# Nanobody design against N(4)-acetylcytidine amidohydrolase

The target was N(4)-acetylcytidine amidohydrolase from Shewanella sp.

Target sequence: MLTKITFFERFEQDILSGAKTITLRDEAESHVFAGQILPVSTFEDDRWFCDIEVIEVVPVLFSELTEQHAAQENMTLPELRRVIQEIYPGLEQLFQIRFCLVQ

Starting nanobody, numbered sequentially along the chain: EVQLVESGGGLVKPGGSLRLSCAASGFTLSKHVNFWFRQAPGKEREFVSAIFKSGYTYYADSVKGRFTISRDNAKNSLYLQMNSLRAEDTAVYYCVTRILDDGIITRYWGQGTLVTVSS

This is the structural model for those sequences.
């Protein structure tokens, strides 16, 4: 099970505002469970900035990403696809982690 | 045993170039995310650049366009090409690898190599 989760620093405010409520990960970073509390740090400097609670983890195919996935990521669908392809080129099997901010 | 050894630091004039190297042993660099960090005297450690397992590269805004991270998988080595160097780039540069193992994320740090940019 993951013991913490990281995001690019540019996403910090989206998470804190509630505008970004999902993340799409490869299998290696998908080992979380509903109700799990995870400390969240920036990817760049590993700086803690919040805790999140995992609501659900569901498999999703890259080819089946939708405008709803993009909205929950606080970006456009072309933008979402581009970011995923940069990080995980050629990866079809993704895992959607939906989360909320722990107050 | 995980080991990272940096080399290539030195004194360089503003506008100059320098190439840092990091030799890894005890693990395979390309299976993990690799970083360069730096720490200037009296300051906190600062993210410089990352290279992902996929080869995707990512840079801090302060170095974007001047620095290039790369990895040679055959040599199990990480590099940082630094161009157009400025006095503010003076720091100890660290090679760092992020290893996810059994749900635990650990960052392994090299000893660092000093880069001094001065006229």
């Amino acid at each position: 099970m993951l013991t913490k989760i990281t995001f690019f620093e540019r996403f910090e405010q989206d998470i804190l505002s509630g505008a970004k409520t999902i993340t799409l990960r490869d299998e290696a970073e998908s080992h979380v469970f509903a109700g799990q509390i995870l400390p969240v740090s920036t990817f760049e400097d590993d700086r803690w900035f919040c805790d999140i609670e995992v609501i659900e983890v569901v498999p999703v195919l890259f080819s089946e990403l939708t405008e709803q996935h993009a909205a929950q990521e606080n970006m456009t669908l072309p933008e979402l696809r581009r970011v995923i392809q940069e990080i995980y080129p050629g990866l079809e099997q993704l895992f959607q982690i939906r989360f909320c901010l722990v107050q | 045993e995980v080991q990272l050894v940096e080399s290539g630091g030195g004194l360089v004039k503003p506008g100059g170039s320098l190439r840092l190297s990091c030799a890894a042993s005890g693990f395979t660099l390309s299976k993990h995310v690799n970083f360069w960090f730096r720490q200037a005297p009296g300051k906190e450690r600062e993210f410089v650049s990352a290279i992902f397992k996929s080869g995707y590269t990512y840079y801090a805004d302060s170095v974007k366009g001047r620095f290039t991270i790369s990895r040679d998988n055959a040599k199990n080595s990480l590099y940082l090409q630094m161009n157009s160097l400025r006095a503010e780039d003076t720091a100890v540069y660290y090679c760092v690898t992020r290893i996810l193992d059994d749900g635990i994320i650990t960052r392994y740090w090299g000893q660092g190599t000093l880069v001094t940019v001065s006229s």

All structures and effects on binding described here are a model's predictions, presumably reasonable but not measured.

1. The first mutant changed V to I at position 33 in CDR1, where the valine rested against target F43. Relative to the starting design, predicted affinity was raised. The isoleucine met the same ring, and its extra carbon probably filled the space there more snugly. This mutant became the working design.

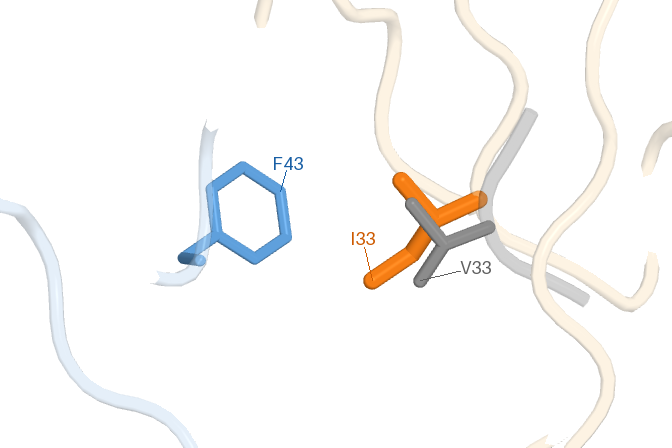
V to I at position 33, with the old side chain in gray, the new one in orange and target F43 in blue. These views use one predicted model apiece and draw its polar contacts as dashes; some don't hold up in repeat predictions, and the text doesn't count them.

2. In CDR3, I to W at position 105 replaced a side chain lying against target K4. With the working design as the baseline, the change raised computed affinity and was kept. The tryptophan reached both K4 and E29 of the target, while binder R98 lost its salt bridge to E29 and gained contact with target F43. The broad ring may have helped by covering more surface.

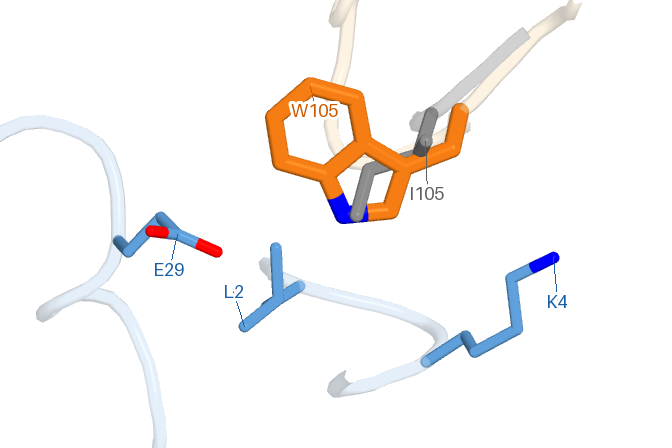
I to W at position 105, with target L2, K4 and E29.

3. K to E at position 31 reversed the charge of a CDR1 residue with no consistent target contact. The change left the modelled association about the same and was not kept. The glutamate also found no partner, which probably explains the indifference, although binder S54 gained a hydrogen bond to the backbone of target I87.

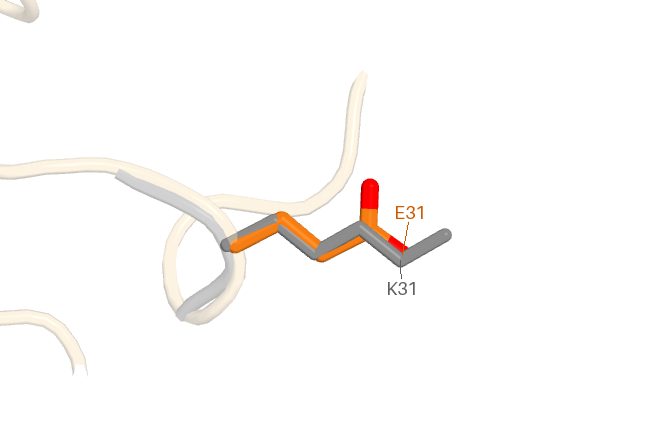
K to E at position 31, with no target residue near enough to draw.

4. Y to W at position 56 enlarged a CDR2 ring that touched target E86 and I87. The change was a predicted gain for binding and joined the working design. The tryptophan kept those helix contacts and also reached target F8, suggesting that the larger ring bridged the helix and the nearby loop better.

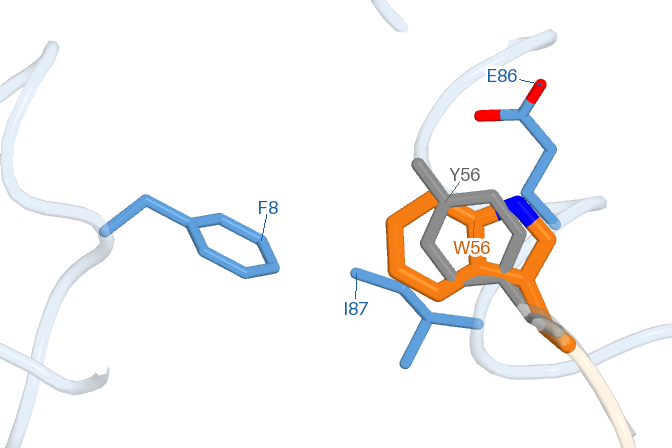
Y to W at position 56, with target F8, E86 and I87.

5. L to W at position 100 altered the CDR3 residue that leaned on target L2. Following this change, the complex was predicted to be far less stable, so leucine stayed. The tryptophan touched target M1 and L2, and binder I104 and W105 picked up interactions with target K4 and E29, respectively. However, binder R98 lost its hold on target T6 and F43, and binder F52 left target I87. The bulky ring may have shifted the binder away from more valuable contacts.

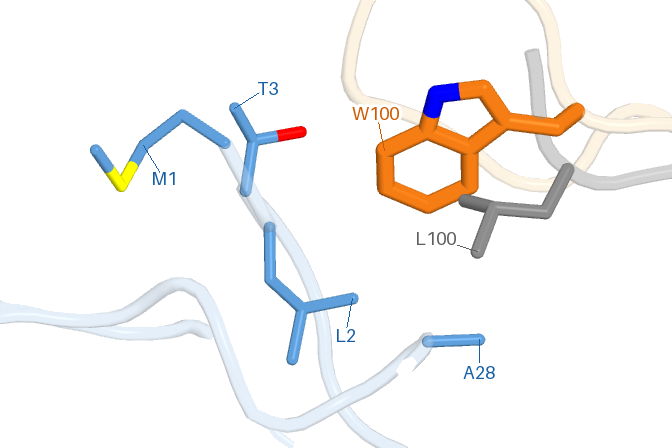
L to W at position 100, with target M1, L2, T3 and A28.

6. G to Y at position 103 added a side chain where the CDR3 backbone hydrogen-bonded to target T3. Computationally, this mutant bound unfavorably compared with the working design, and it was dropped. The tyrosine met target M1, L2 and H31, but the bonds to T3 vanished, as did contacts from binder W56, Y58 and R107 to target I87, F43 and D46, respectively. Glycine probably allowed a close backbone approach that the ring prevented.

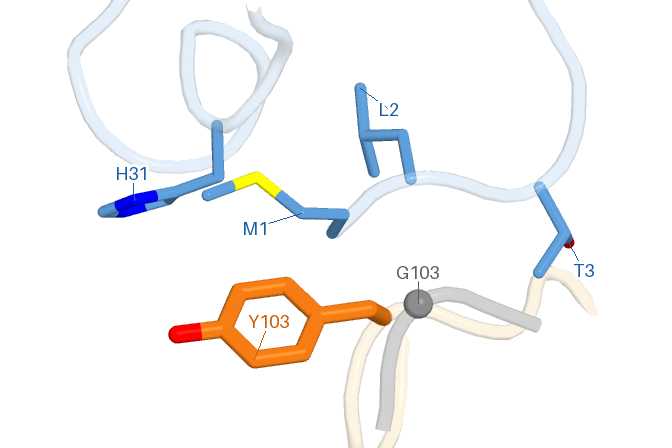
G to Y at position 103, with target M1, L2, T3 and H31.

7. The next mutant carried I to Y at position 104, a CDR3 site that only grazed target T3. Expected affinity was neither clearly raised nor lowered, and isoleucine was retained. The tyrosine lay more fully against T3, and binder S54 gained a hydrogen bond to the backbone of target I87, but these additions apparently counted for little.

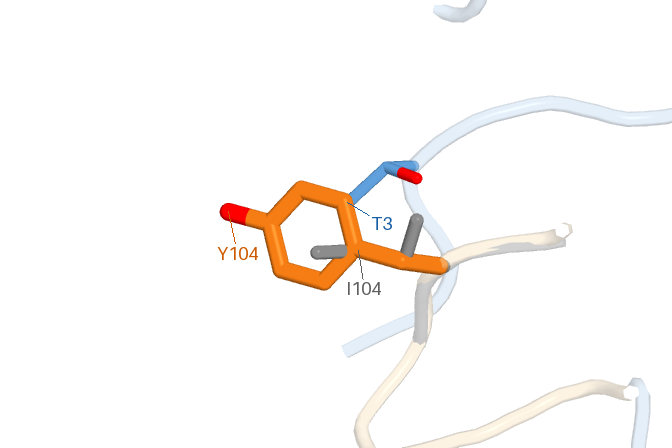
I to Y at position 104, with target T3.

8. R to K at position 107 replaced a CDR3 arginine that hydrogen-bonded to the backbone of target F43 and E44 and lay against D46. The change lowered predicted affinity from the working design's baseline and was discarded. The lysine lost those bonds and only brushed D46. Positive charge alone seemed insufficient without arginine's reach and spread of hydrogen-bond donors.

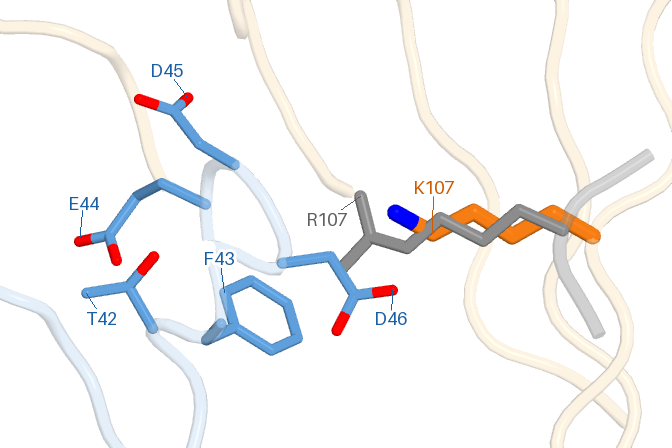
R to K at position 107, with the target stretch from T42 to D46.

9. R to S at position 98 shortened a CDR3 side chain that hydrogen-bonded to target T6 and pressed on F43. Relative to the working design, the change greatly weakened the modelled association, so arginine stayed. The mutant could not be placed reliably on the target, leaving its contacts unknown. Serine was presumably too short to take over either role.

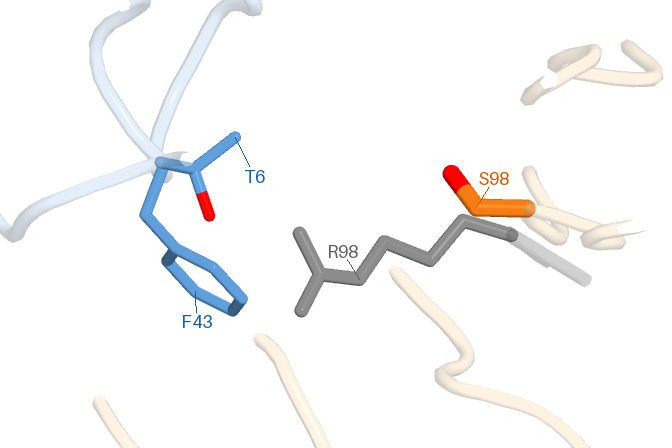
R to S at position 98, with target T6 and F43.

10. Y to I at position 58 removed a CDR2 ring that touched target F8, F43 and E44 and hydrogen-bonded to E44. The change was predicted to be roughly binding-neutral and was not adopted. The isoleucine kept F8 and F43 but lost E44, while binder W105 gained a hydrogen bond to target E29 and binder F52 lost target I87. Nonpolar contact with the phenylalanines may have been what mattered most here.

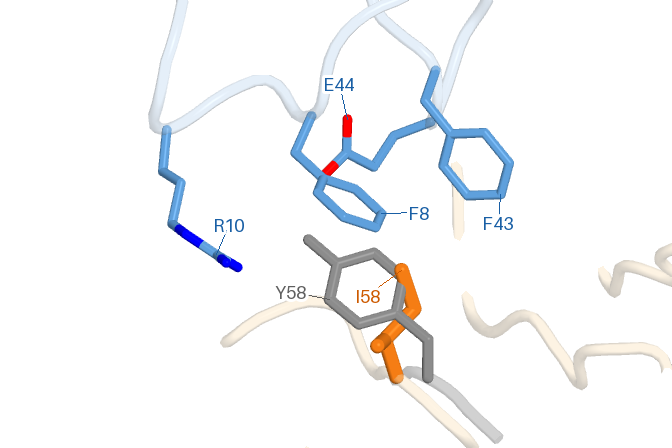
Y to I at position 58, with target F8, R10, F43 and E44.

11. G to F at position 103 again replaced the glycine whose backbone bonded to target T3. Following the change, the computed complex was less stable, and glycine remained. Like tyrosine, phenylalanine traded those bonds for contact with target M1, L2 and H31, and here binder R98 also lost target F43. The shared result pointed to ring bulk or lost backbone freedom, rather than tyrosine's hydroxyl, as the likely problem.

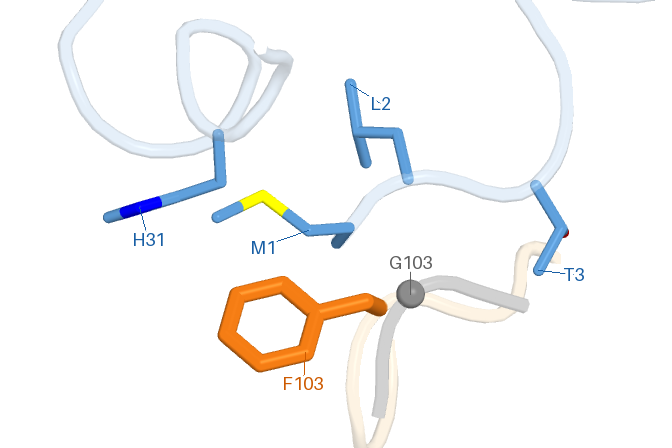
G to F at position 103, with target M1, L2, T3 and H31.

12. S to M at position 54 lengthened a CDR2 residue that sat against target P89. In the model, this mutant bound comparably to the working design, which kept its serine. The methionine still touched only P89, so its length apparently offered little. Binder W56 lost target I87 and binder R107 lost target D46, without evident cost.

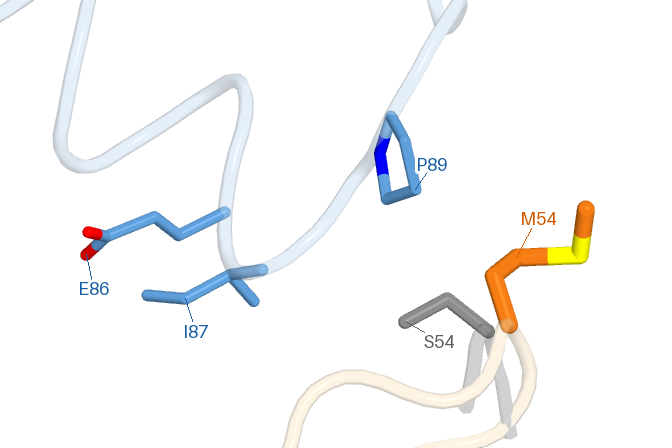
S to M at position 54, with target E86, I87 and P89.

13. W to N at position 56 put a small polar side chain in place of the ring spanning target F8, E86 and I87. Relative to the working design, predicted affinity was sharply lowered, and the change was rejected. No dependable arrangement of the complex emerged. Asparagine probably lacked the size and nonpolar surface to cover this patch.

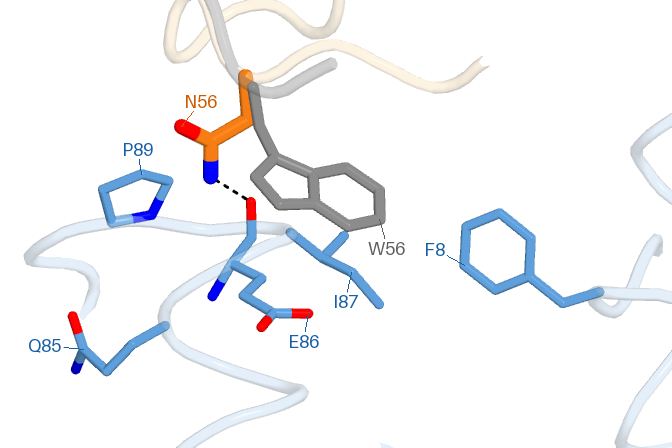
W to N at position 56, with target F8, Q85, E86, I87 and P89.

14. I to S at position 104 trimmed the side chain that skimmed target T3. The change kept computed affinity near baseline and was not carried forward. The serine made equally slight contact, and binder W105 gained a hydrogen bond to target E29. With isoleucine, tyrosine and serine faring alike, this side chain seemed to contribute little.

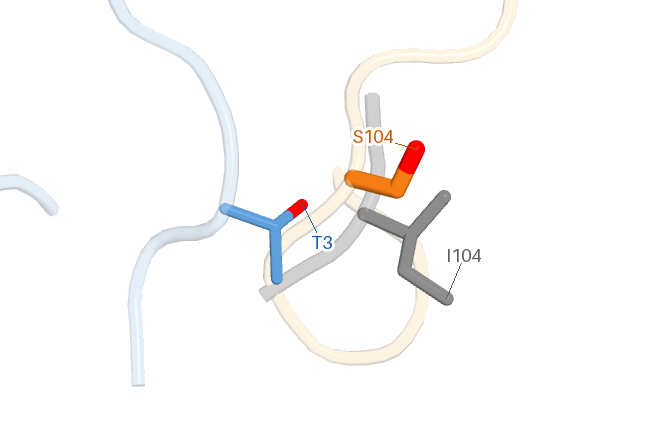
I to S at position 104, with target T3.

15. W to M at position 56 swapped the ring on target F8, E86 and I87 for a flexible nonpolar chain. The change greatly weakened the predicted association, so tryptophan stayed. As with asparagine, the binder's placement was too uncertain to assign contacts. Hydrophobicity alone appeared insufficient, and the site probably needed a flat aromatic face, which tyrosine supplied and tryptophan extended.

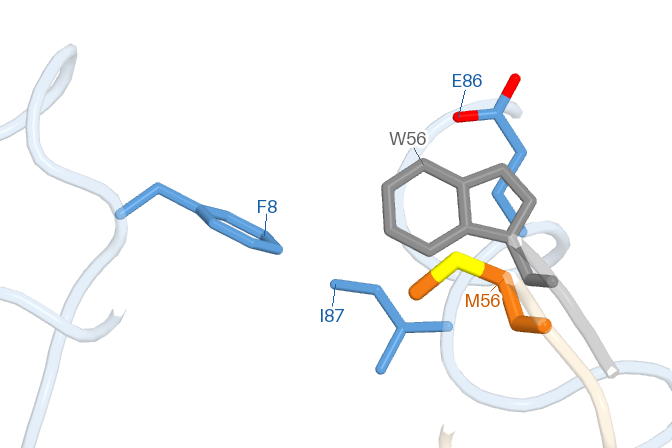
W to M at position 56, with target F8, E86 and I87.

The best design combined V to I at position 33, Y to W at position 56 and I to W at position 105. It was predicted to bind far better than the starting nanobody, with moderate confidence in its modelled interface.

Final sequence: EVQLVESGGGLVKPGGSLRLSCAASGFTLSKHINFWFRQAPGKEREFVSAIFKSGWTYYADSVKGRFTISRDNAKNSLYLQMNSLRAEDTAVYYCVTRILDDGIWTRYWGQGTLVTVSS

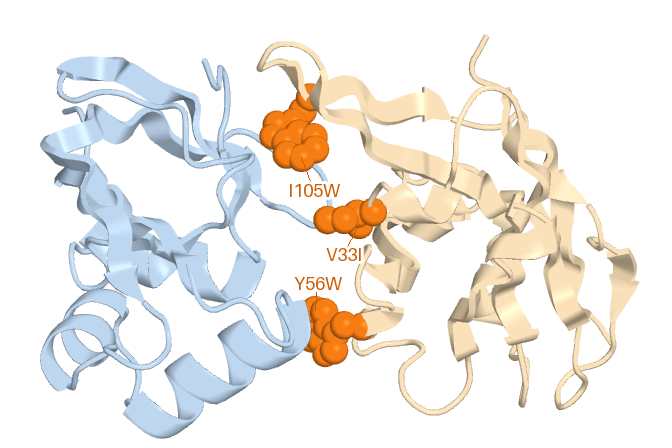
The whole final complex, with the target in pale blue, the binder in pale orange and the changed side chains as orange spheres.

For this target, the predictions favored enlarging certain existing contacts: binder I33 on target F43, W56 across target F8, E86 and I87, and W105 over target K4 and E29. Binder F35, A50, F52 and Y58 completed the nonpolar cover around target F43, though of these only position 58 was varied, and it accepted isoleucine. In CDR3, the predictions favored arginine at 98 and 107 for hydrogen bonds to target T6 and the F43–E44 backbone, leucine at 100 against target L2, and glycine at 103 for backbone pairing with target T3.

They disfavored large rings at binder positions 100 and 103 beside the target's N-terminus, even though these added contacts, as well as the shorter replacements tried for either arginine and the non-aromatic ones at 56. Binder positions 31, 54 and 104 tolerated the changes tried but offered no predicted gain.